Student: The target is a bacterial polymerase nucleotidyl transferase domain-containing protein: MKLSREEEIWLRAYCDELKKQLPGQIDRLSVFGSKARGKTHLESDLDILVIINSENASQKREARRIGYFLAADGKVIPSIIAYSRQEWDRRKSSGSSFRRAVERDEVRIL

The starting binder is: MSERFSKEELILLARRALEAIERAADDEERGERQFFRAVALMERYGMHEVARRFRRELKAFLEEQ

In silico complex, binder last:
Amino acid sequence: MKLSREEEIWLRAYCDELKKQLPGQIDRLSVFGSKARGKTHLESDLDILVIINSENASQKREARRIGYFLAADGKVIPSIIAYSRQEWDRRKSSGSSFRRAVERDEVRIL
Amino acid sequence: MSERFSKEELILLARRALEAIERAADDEERGERQFFRAVALMERYGMHEVARRFRRELKAFLEEQ
Repeated sequence: MKLSREEEIWLRAYCDELKKQLPGQIDRLSVFGSKARGKTHLESDLDILVIINSENASQKREARRIGYFLAADGKVIPSIIAYSRQEWDRRKSSGSSFRRAVERDEVRIL
Repeated sequence: MSERFSKEELILLARRALEAIERAADDEERGERQFFRAVALMERYGMHEVARRFRRELKAFLEEQ
């Protein structure tokens, strides 16, 4: 995994705020994609996966908004994908190529 | 590779992405991703003041939530 200093700072803050604002509701926080593989320009998106314990759609949106608020100063280009655990599990059952690519390269933060 | 967008196109893309975010439209998630990409490209094109203004608008909106 290869992140800029600004990306590391953002990721730490995001992890802390998720724990604070959504306690007990975050099943997984991972970096995936090119930055997880360490084969990227600094200007590539920072691809983030968040898996929520709840099936409540508003908590997925809140998880994304927490991250985007922290990124609003423009030093990081996050791309946050939030799933419920059920939605994530369904992608394993369906043989999703997206899920397989993520699992190959993801770096778990939580 | 060659640039995909003119400066005017980047401004339009960022504006429309921000509008999708503000209205919580069906394409809100796409708007979130496109907003940050458009602003990052503005920075690469030297459009620093325009990019800063867009970032300020998004931050103000998210704070009001």

Tutor: Every structure and outcome here is computed by a model and remains unverified by experiment.

Student: The first mutant pairs Ala24Leu with Phe36Ile. The binder's Ala24, in a loop, grazes target Arg61, while Phe36, in helix 2, rests against target Tyr68, Ala71 and Ile77. What happens?

Tutor: The pair is predicted to impair binding greatly, leaving no reliable bound arrangement. Losing the aromatic ring may matter, but the two effects can't be separated.

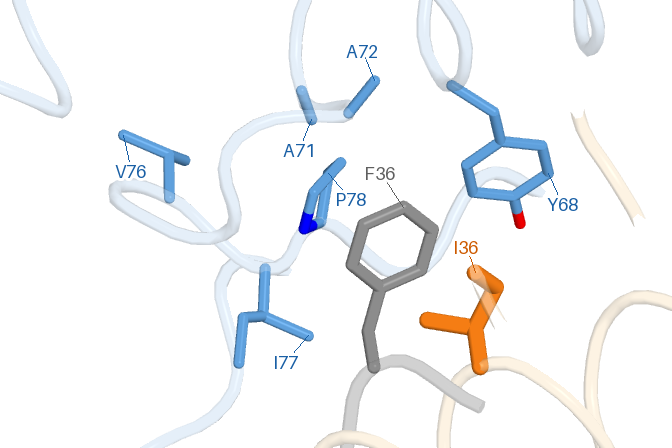
Phe36Ile near target Tyr68, Ala71 and Ile77, with the old side chain gray, the new one orange and target residues blue. The close-ups each come from a single predicted structure, whose polar contacts are dashed; the text goes by what most predictions agree on, which may be fewer bonds.

Student: What about Glu28Arg? This helix 2 glutamate lies against target Arg61 and forms salt bridges with it and Arg65.

Tutor: It is computed to be very unfavorable, and the binder's placement becomes uncertain. A positive charge among the target's arginines probably turns attraction into repulsion.

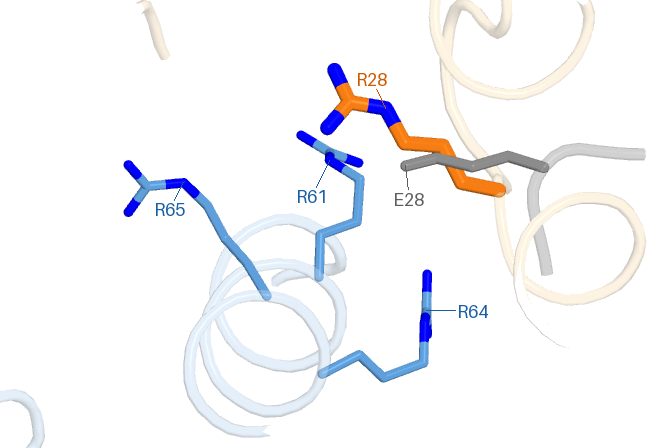
Glu28Arg with target Arg61, Arg64 and Arg65.

Student: And Phe36Leu, replacing the ring that touches target Tyr68, Ala71 and Ile77?

Tutor: That is expected to hurt badly, with no dependable docking. Leucine is hydrophobic too, so this patch seems to need a larger, flatter side chain.

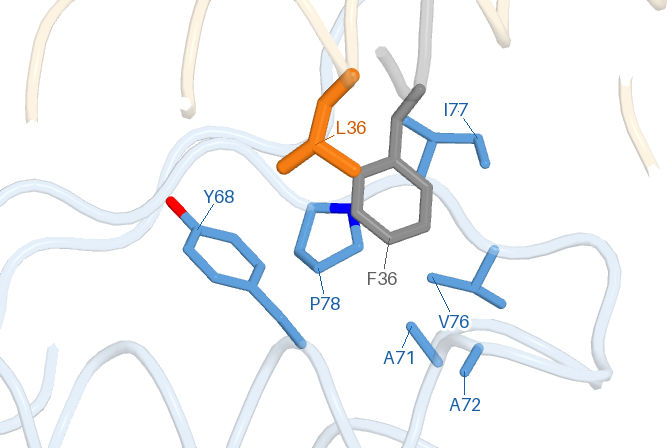
Phe36Leu with target residues including Tyr68, Ala71 and Ile77.

Student: In the binder's helix 3, Leu62 leans on target Tyr68 and Phe69. How does Leu62Glu fare?

Tutor: It is predicted to impair binding, and no clear complex emerges. Putting a carboxylate against two aromatic rings likely sacrifices hydrophobic contact and costs the charge its water.

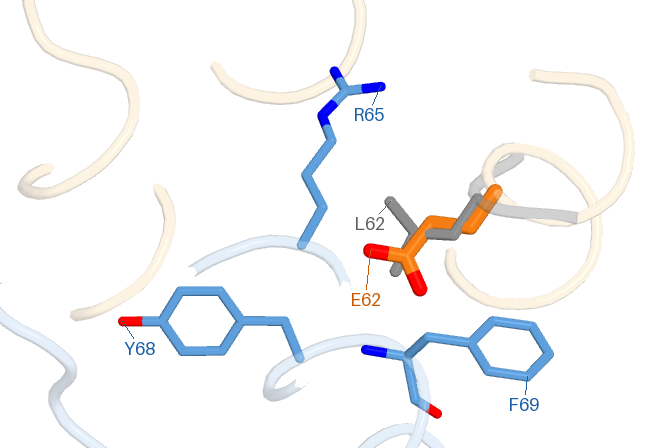
Leu62Glu, overlaid on the parent's pose, with target Arg65, Tyr68 and Phe69.

Student: Suppose we combine Glu29Gln and Val39Ile in helix 2. Glu29 touches target Arg64 and forms a salt bridge with it; Val39 makes no lasting target contact.

Tutor: Together they are computed to be unfavorable, without a trustworthy pose. Glutamine can't form that salt bridge, but the isoleucine could equally be responsible.

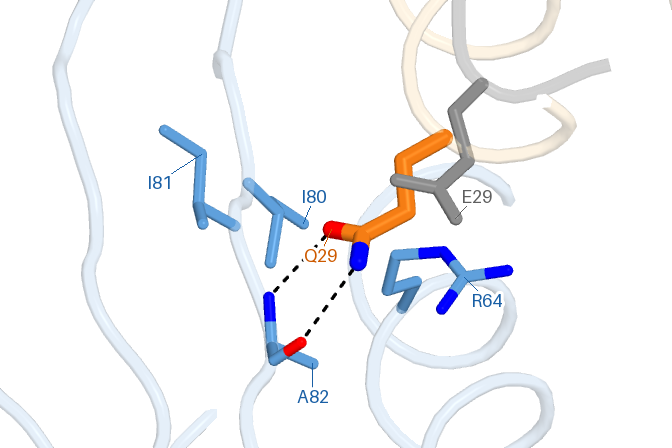
Glu29Gln with target Arg64, Ile80, Ile81 and Ala82.

Student: What if Glu29Tyr replaces that same partner of target Arg64?

Tutor: Predicted binding is about unchanged, so the parent sequence stays. Tyrosine only brushes Arg64, and the binder shifts. Its Arg33 meets target Asp45 and its Leu62 backbone hydrogen-bonds to target Arg65, while Glu28 loses both salt bridges and Ala40 leaves target Ile77. The gains may offset the losses.

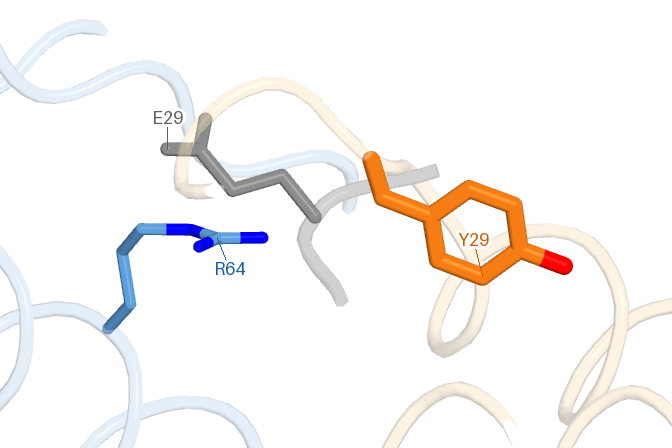
Glu29Tyr with target Arg64.

Student: The binder's Ile21, in helix 1, has only a glancing contact with target Arg65. What does Ile21Leu do?

Tutor: It is expected to hurt, and the docking becomes doubtful. So slight a contact doesn't explain that; perhaps the binder's own packing changes.

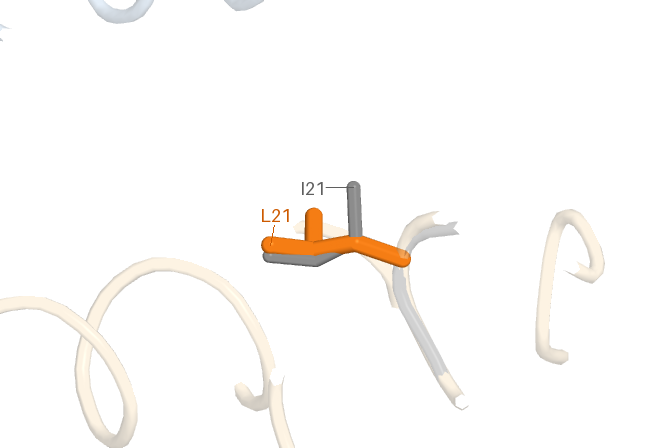
Ile21Leu, overlaid on the parent's pose, with no target residue close enough to draw.

Student: Consider Glu28Tyr with Glu63Ala. Glu28 bridges to target Arg61 and Arg65, and Glu63, in helix 3, lies on target Phe69.

Tutor: This mutant is predicted to impair binding and has no convincing placement. Removing two negative charges may weaken attraction to the target's arginines, though neither substitution can be blamed individually.

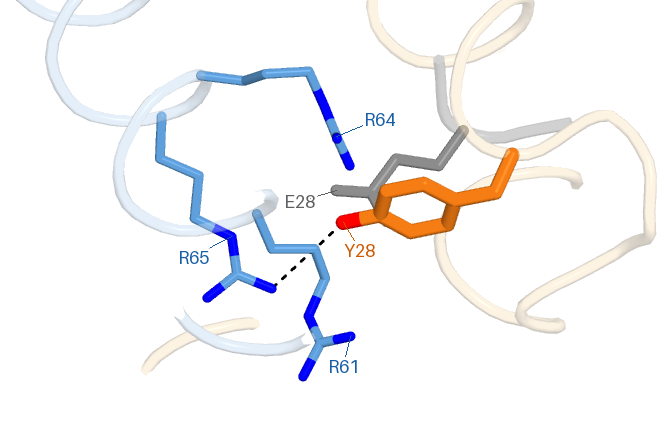
Glu28Tyr with target Arg61, Arg64 and Arg65.

Student: How about Glu28Gln with Arg55Ser? Glu28 has those same salt bridges. Arg55, in helix 3, touches target Ala72, Asp73 and Gly74 and hydrogen-bonds to the Asp73 backbone.

Tutor: The combination is computed to be unfavorable, with the pose unresolved. Glutamine lacks the charge and serine lacks arginine's reach, so either loss could matter.

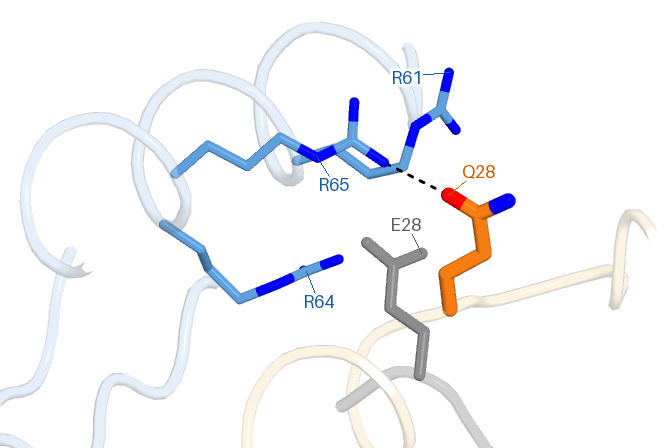
Glu28Gln with target Arg61, Arg64 and Arg65.

Student: And Ala24Met with Glu28Thr? Ala24 skims target Arg61, one of Glu28's two salt-bridge partners.

Tutor: They are expected to hurt, and no bound position is well supported. Added bulk at 24 or lost charge at 28 might be the cause.

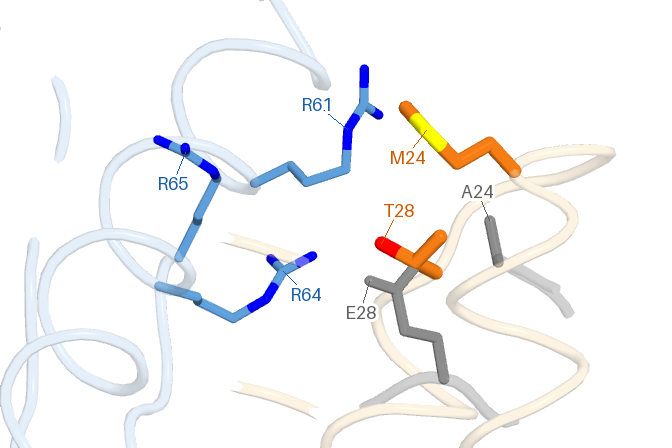
Glu28Thr and Ala24Met with target Arg61, Arg64 and Arg65.

Student: What does Glu29Lys do at the salt bridge with target Arg64?

Tutor: It is predicted to impair binding severely, leaving the complex ill-defined. Since neutral tyrosine is tolerated here, repulsion from Arg64 is a likelier cause than the missing bridge alone.

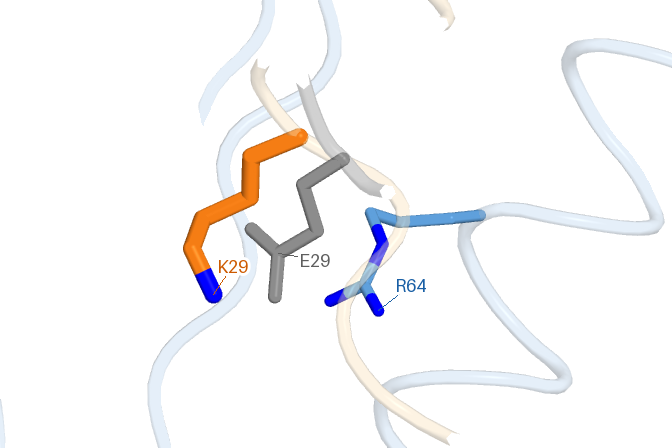
Glu29Lys with target Arg64.

Student: How does Phe36Trp fare, at the contact with target Tyr68, Ala71 and Ile77?

Tutor: It is predicted to improve binding greatly, and this mutant becomes the parent sequence. Tryptophan keeps all three contacts and also reaches target Pro78. The binder's Arg55 gains hydrogen bonds to the backbone of target Ala71 and Gly74, although its Arg37 loses a salt bridge with target Asp45. The broader ring probably fills a hydrophobic patch that leucine covers poorly.

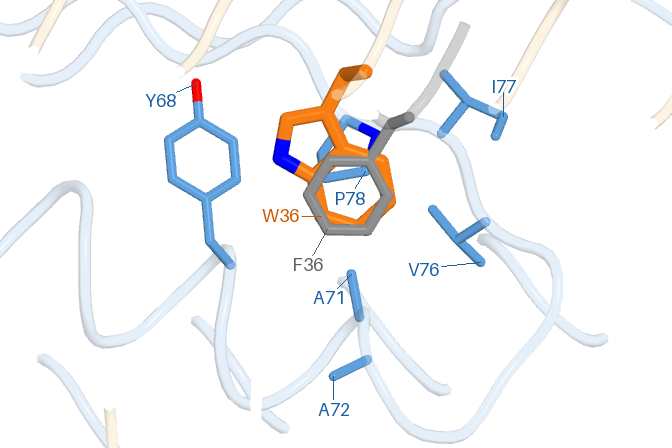
Phe36Trp with target residues including Tyr68, Ala71, Ile77 and Pro78.

Student: In this parent sequence, Glu28 rests on target Arg61 and bridges only to it. What about Glu28Thr?

Tutor: It is computed to be favorable and is carried forward. Threonine still touches Arg61 and hydrogen-bonds to target Arg64, while the binder's Glu29 loses its salt bridge with Arg64. A short polar group apparently suffices here. The earlier threonine mutant also had Met24 and lacked Trp36, so either difference could explain the contrast.

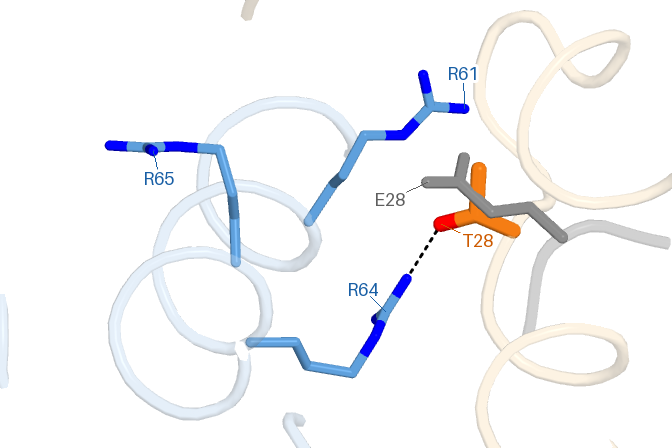
Glu28Thr with target Arg61, Arg64 and Arg65.

Student: The binder's Arg30, in helix 2, has no persistent target contact. What comes of Arg30Glu?

Tutor: It is expected to hurt considerably. Glutamate makes no lasting contact either, yet the binder moves. Trp36 trades target Ala71, Ile77 and Pro78 for Phe69 and Ala72, and Arg37 regains its bridge to target Asp45. Displacing the tryptophan is plausibly costly, but the contacts don't reveal why it moves.

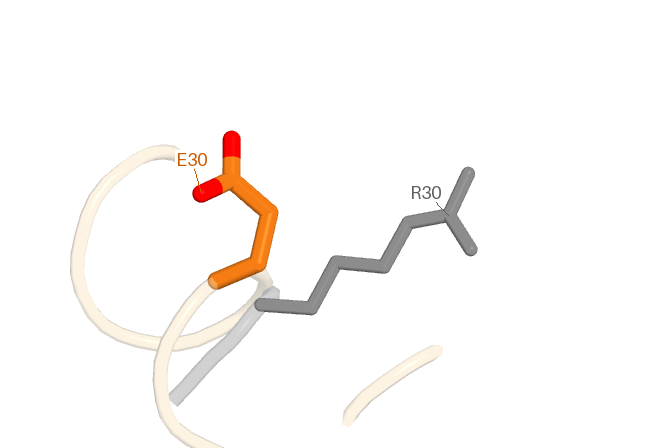
Arg30Glu, with no target residue near enough to appear.

Student: Take Ala40Gly with Glu63Ala. Ala40, in helix 2, sits against target Ile77, and Glu63 against target Phe69.

Tutor: The pair is predicted to improve binding, and both join the parent sequence. Each smaller residue now just grazes its partner. Trimming may ease crowding, but the contacts offer no clear explanation, and neither substitution can take the credit alone.

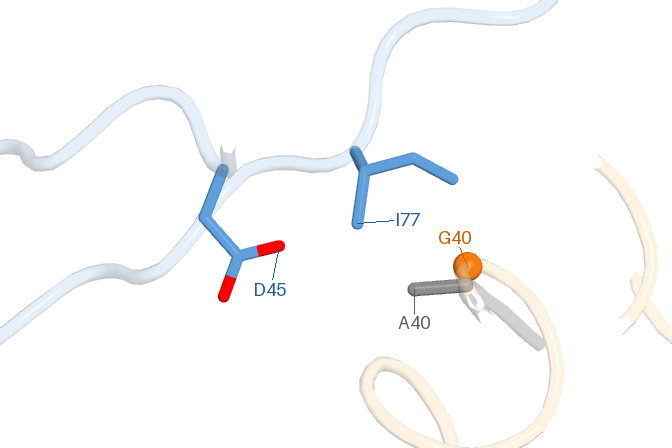
Ala40Gly with target Asp45 and Ile77.

Student: What about Arg44Leu? This helix 2 arginine lies against Glu43 in a target loop.

Tutor: It is computed to be strongly unfavorable, and the binder has no credible placement. A long, positive side chain presumably suits that acidic neighbor better than a hydrophobic one.

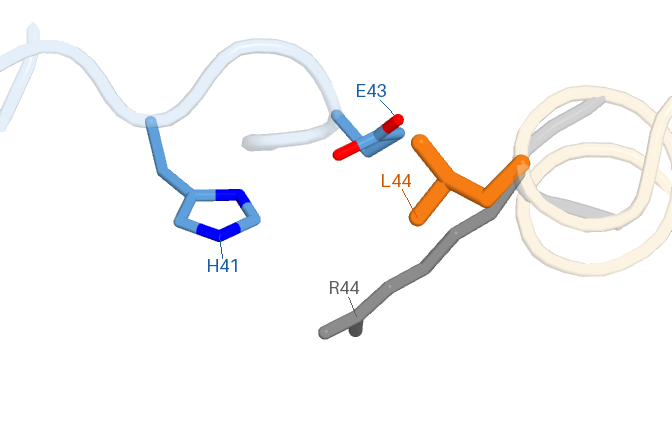
Arg44Leu, overlaid on the parent's pose, with target His41 and Glu43.

Student: And Ser2Asn with Ile11Val? These binder residues, in a loop and helix 1 respectively, make no regular target contact.

Tutor: They are expected to make little difference and aren't kept. Neither new residue engages the target, which fits with mild changes outside the interface.

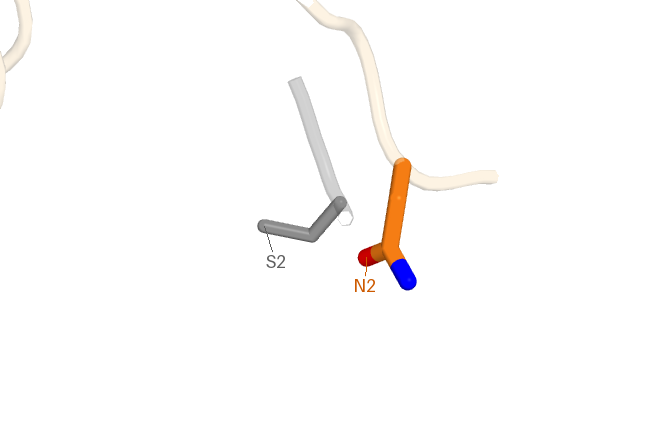
Ser2Asn, with the parent overlaid on the mutant's pose and no target residue close enough to show.

Student: Which design comes out best overall?

Tutor: The one with Glu28Thr, Phe36Trp, Ala40Gly and Glu63Ala. It is predicted to bind much better than the starting binder, with a confidently modelled interface. Its sequence is: MSERFSKEELILLARRALEAIERAADDTERGERQFWRAVGLMERYGMHEVARRFRRELKAFLAEQ

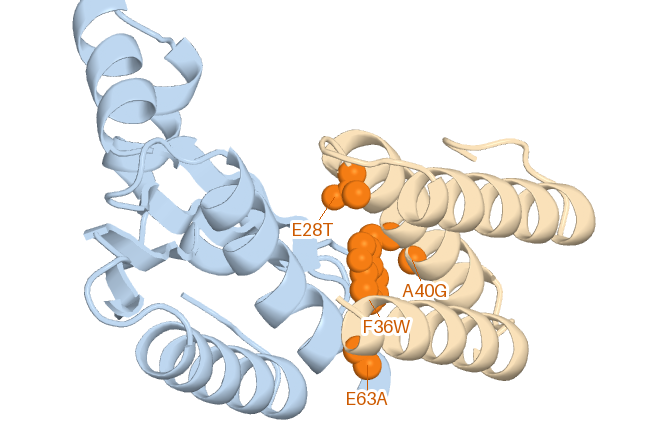
The final complex, with the target pale blue, the binder pale orange and side chains that differ from the start as orange spheres.

Student: So what does this target want from a binder?

Tutor: The predictions favor a large aromatic residue at binder position 36, with tryptophan covering target Tyr68, Ala71, Ile77 and Pro78. They also favor hydrophobic Leu62 against target Tyr68 and Phe69, and Arg44 beside target Glu43.

In the final model, the binder's Arg55 hydrogen-bonds to the backbone of target Ala71, Gly74, Lys75 and Val76. Its Lys59 pairs with target Asp73 and its Glu32 with target Arg64, though none of these three binder positions is varied alone.

Facing the target's arginines, threonine suits position 28 alongside Trp36, and glutamate or tyrosine serves at 29. Small residues at 40 and 63 are favored as a pair. The predictions argue against positive charge at 28 or 29, leucine at 36 or 44, and glutamate at 62. They also disfavor Ile21Leu and Arg30Glu, even though those positions make little or no contact with the target.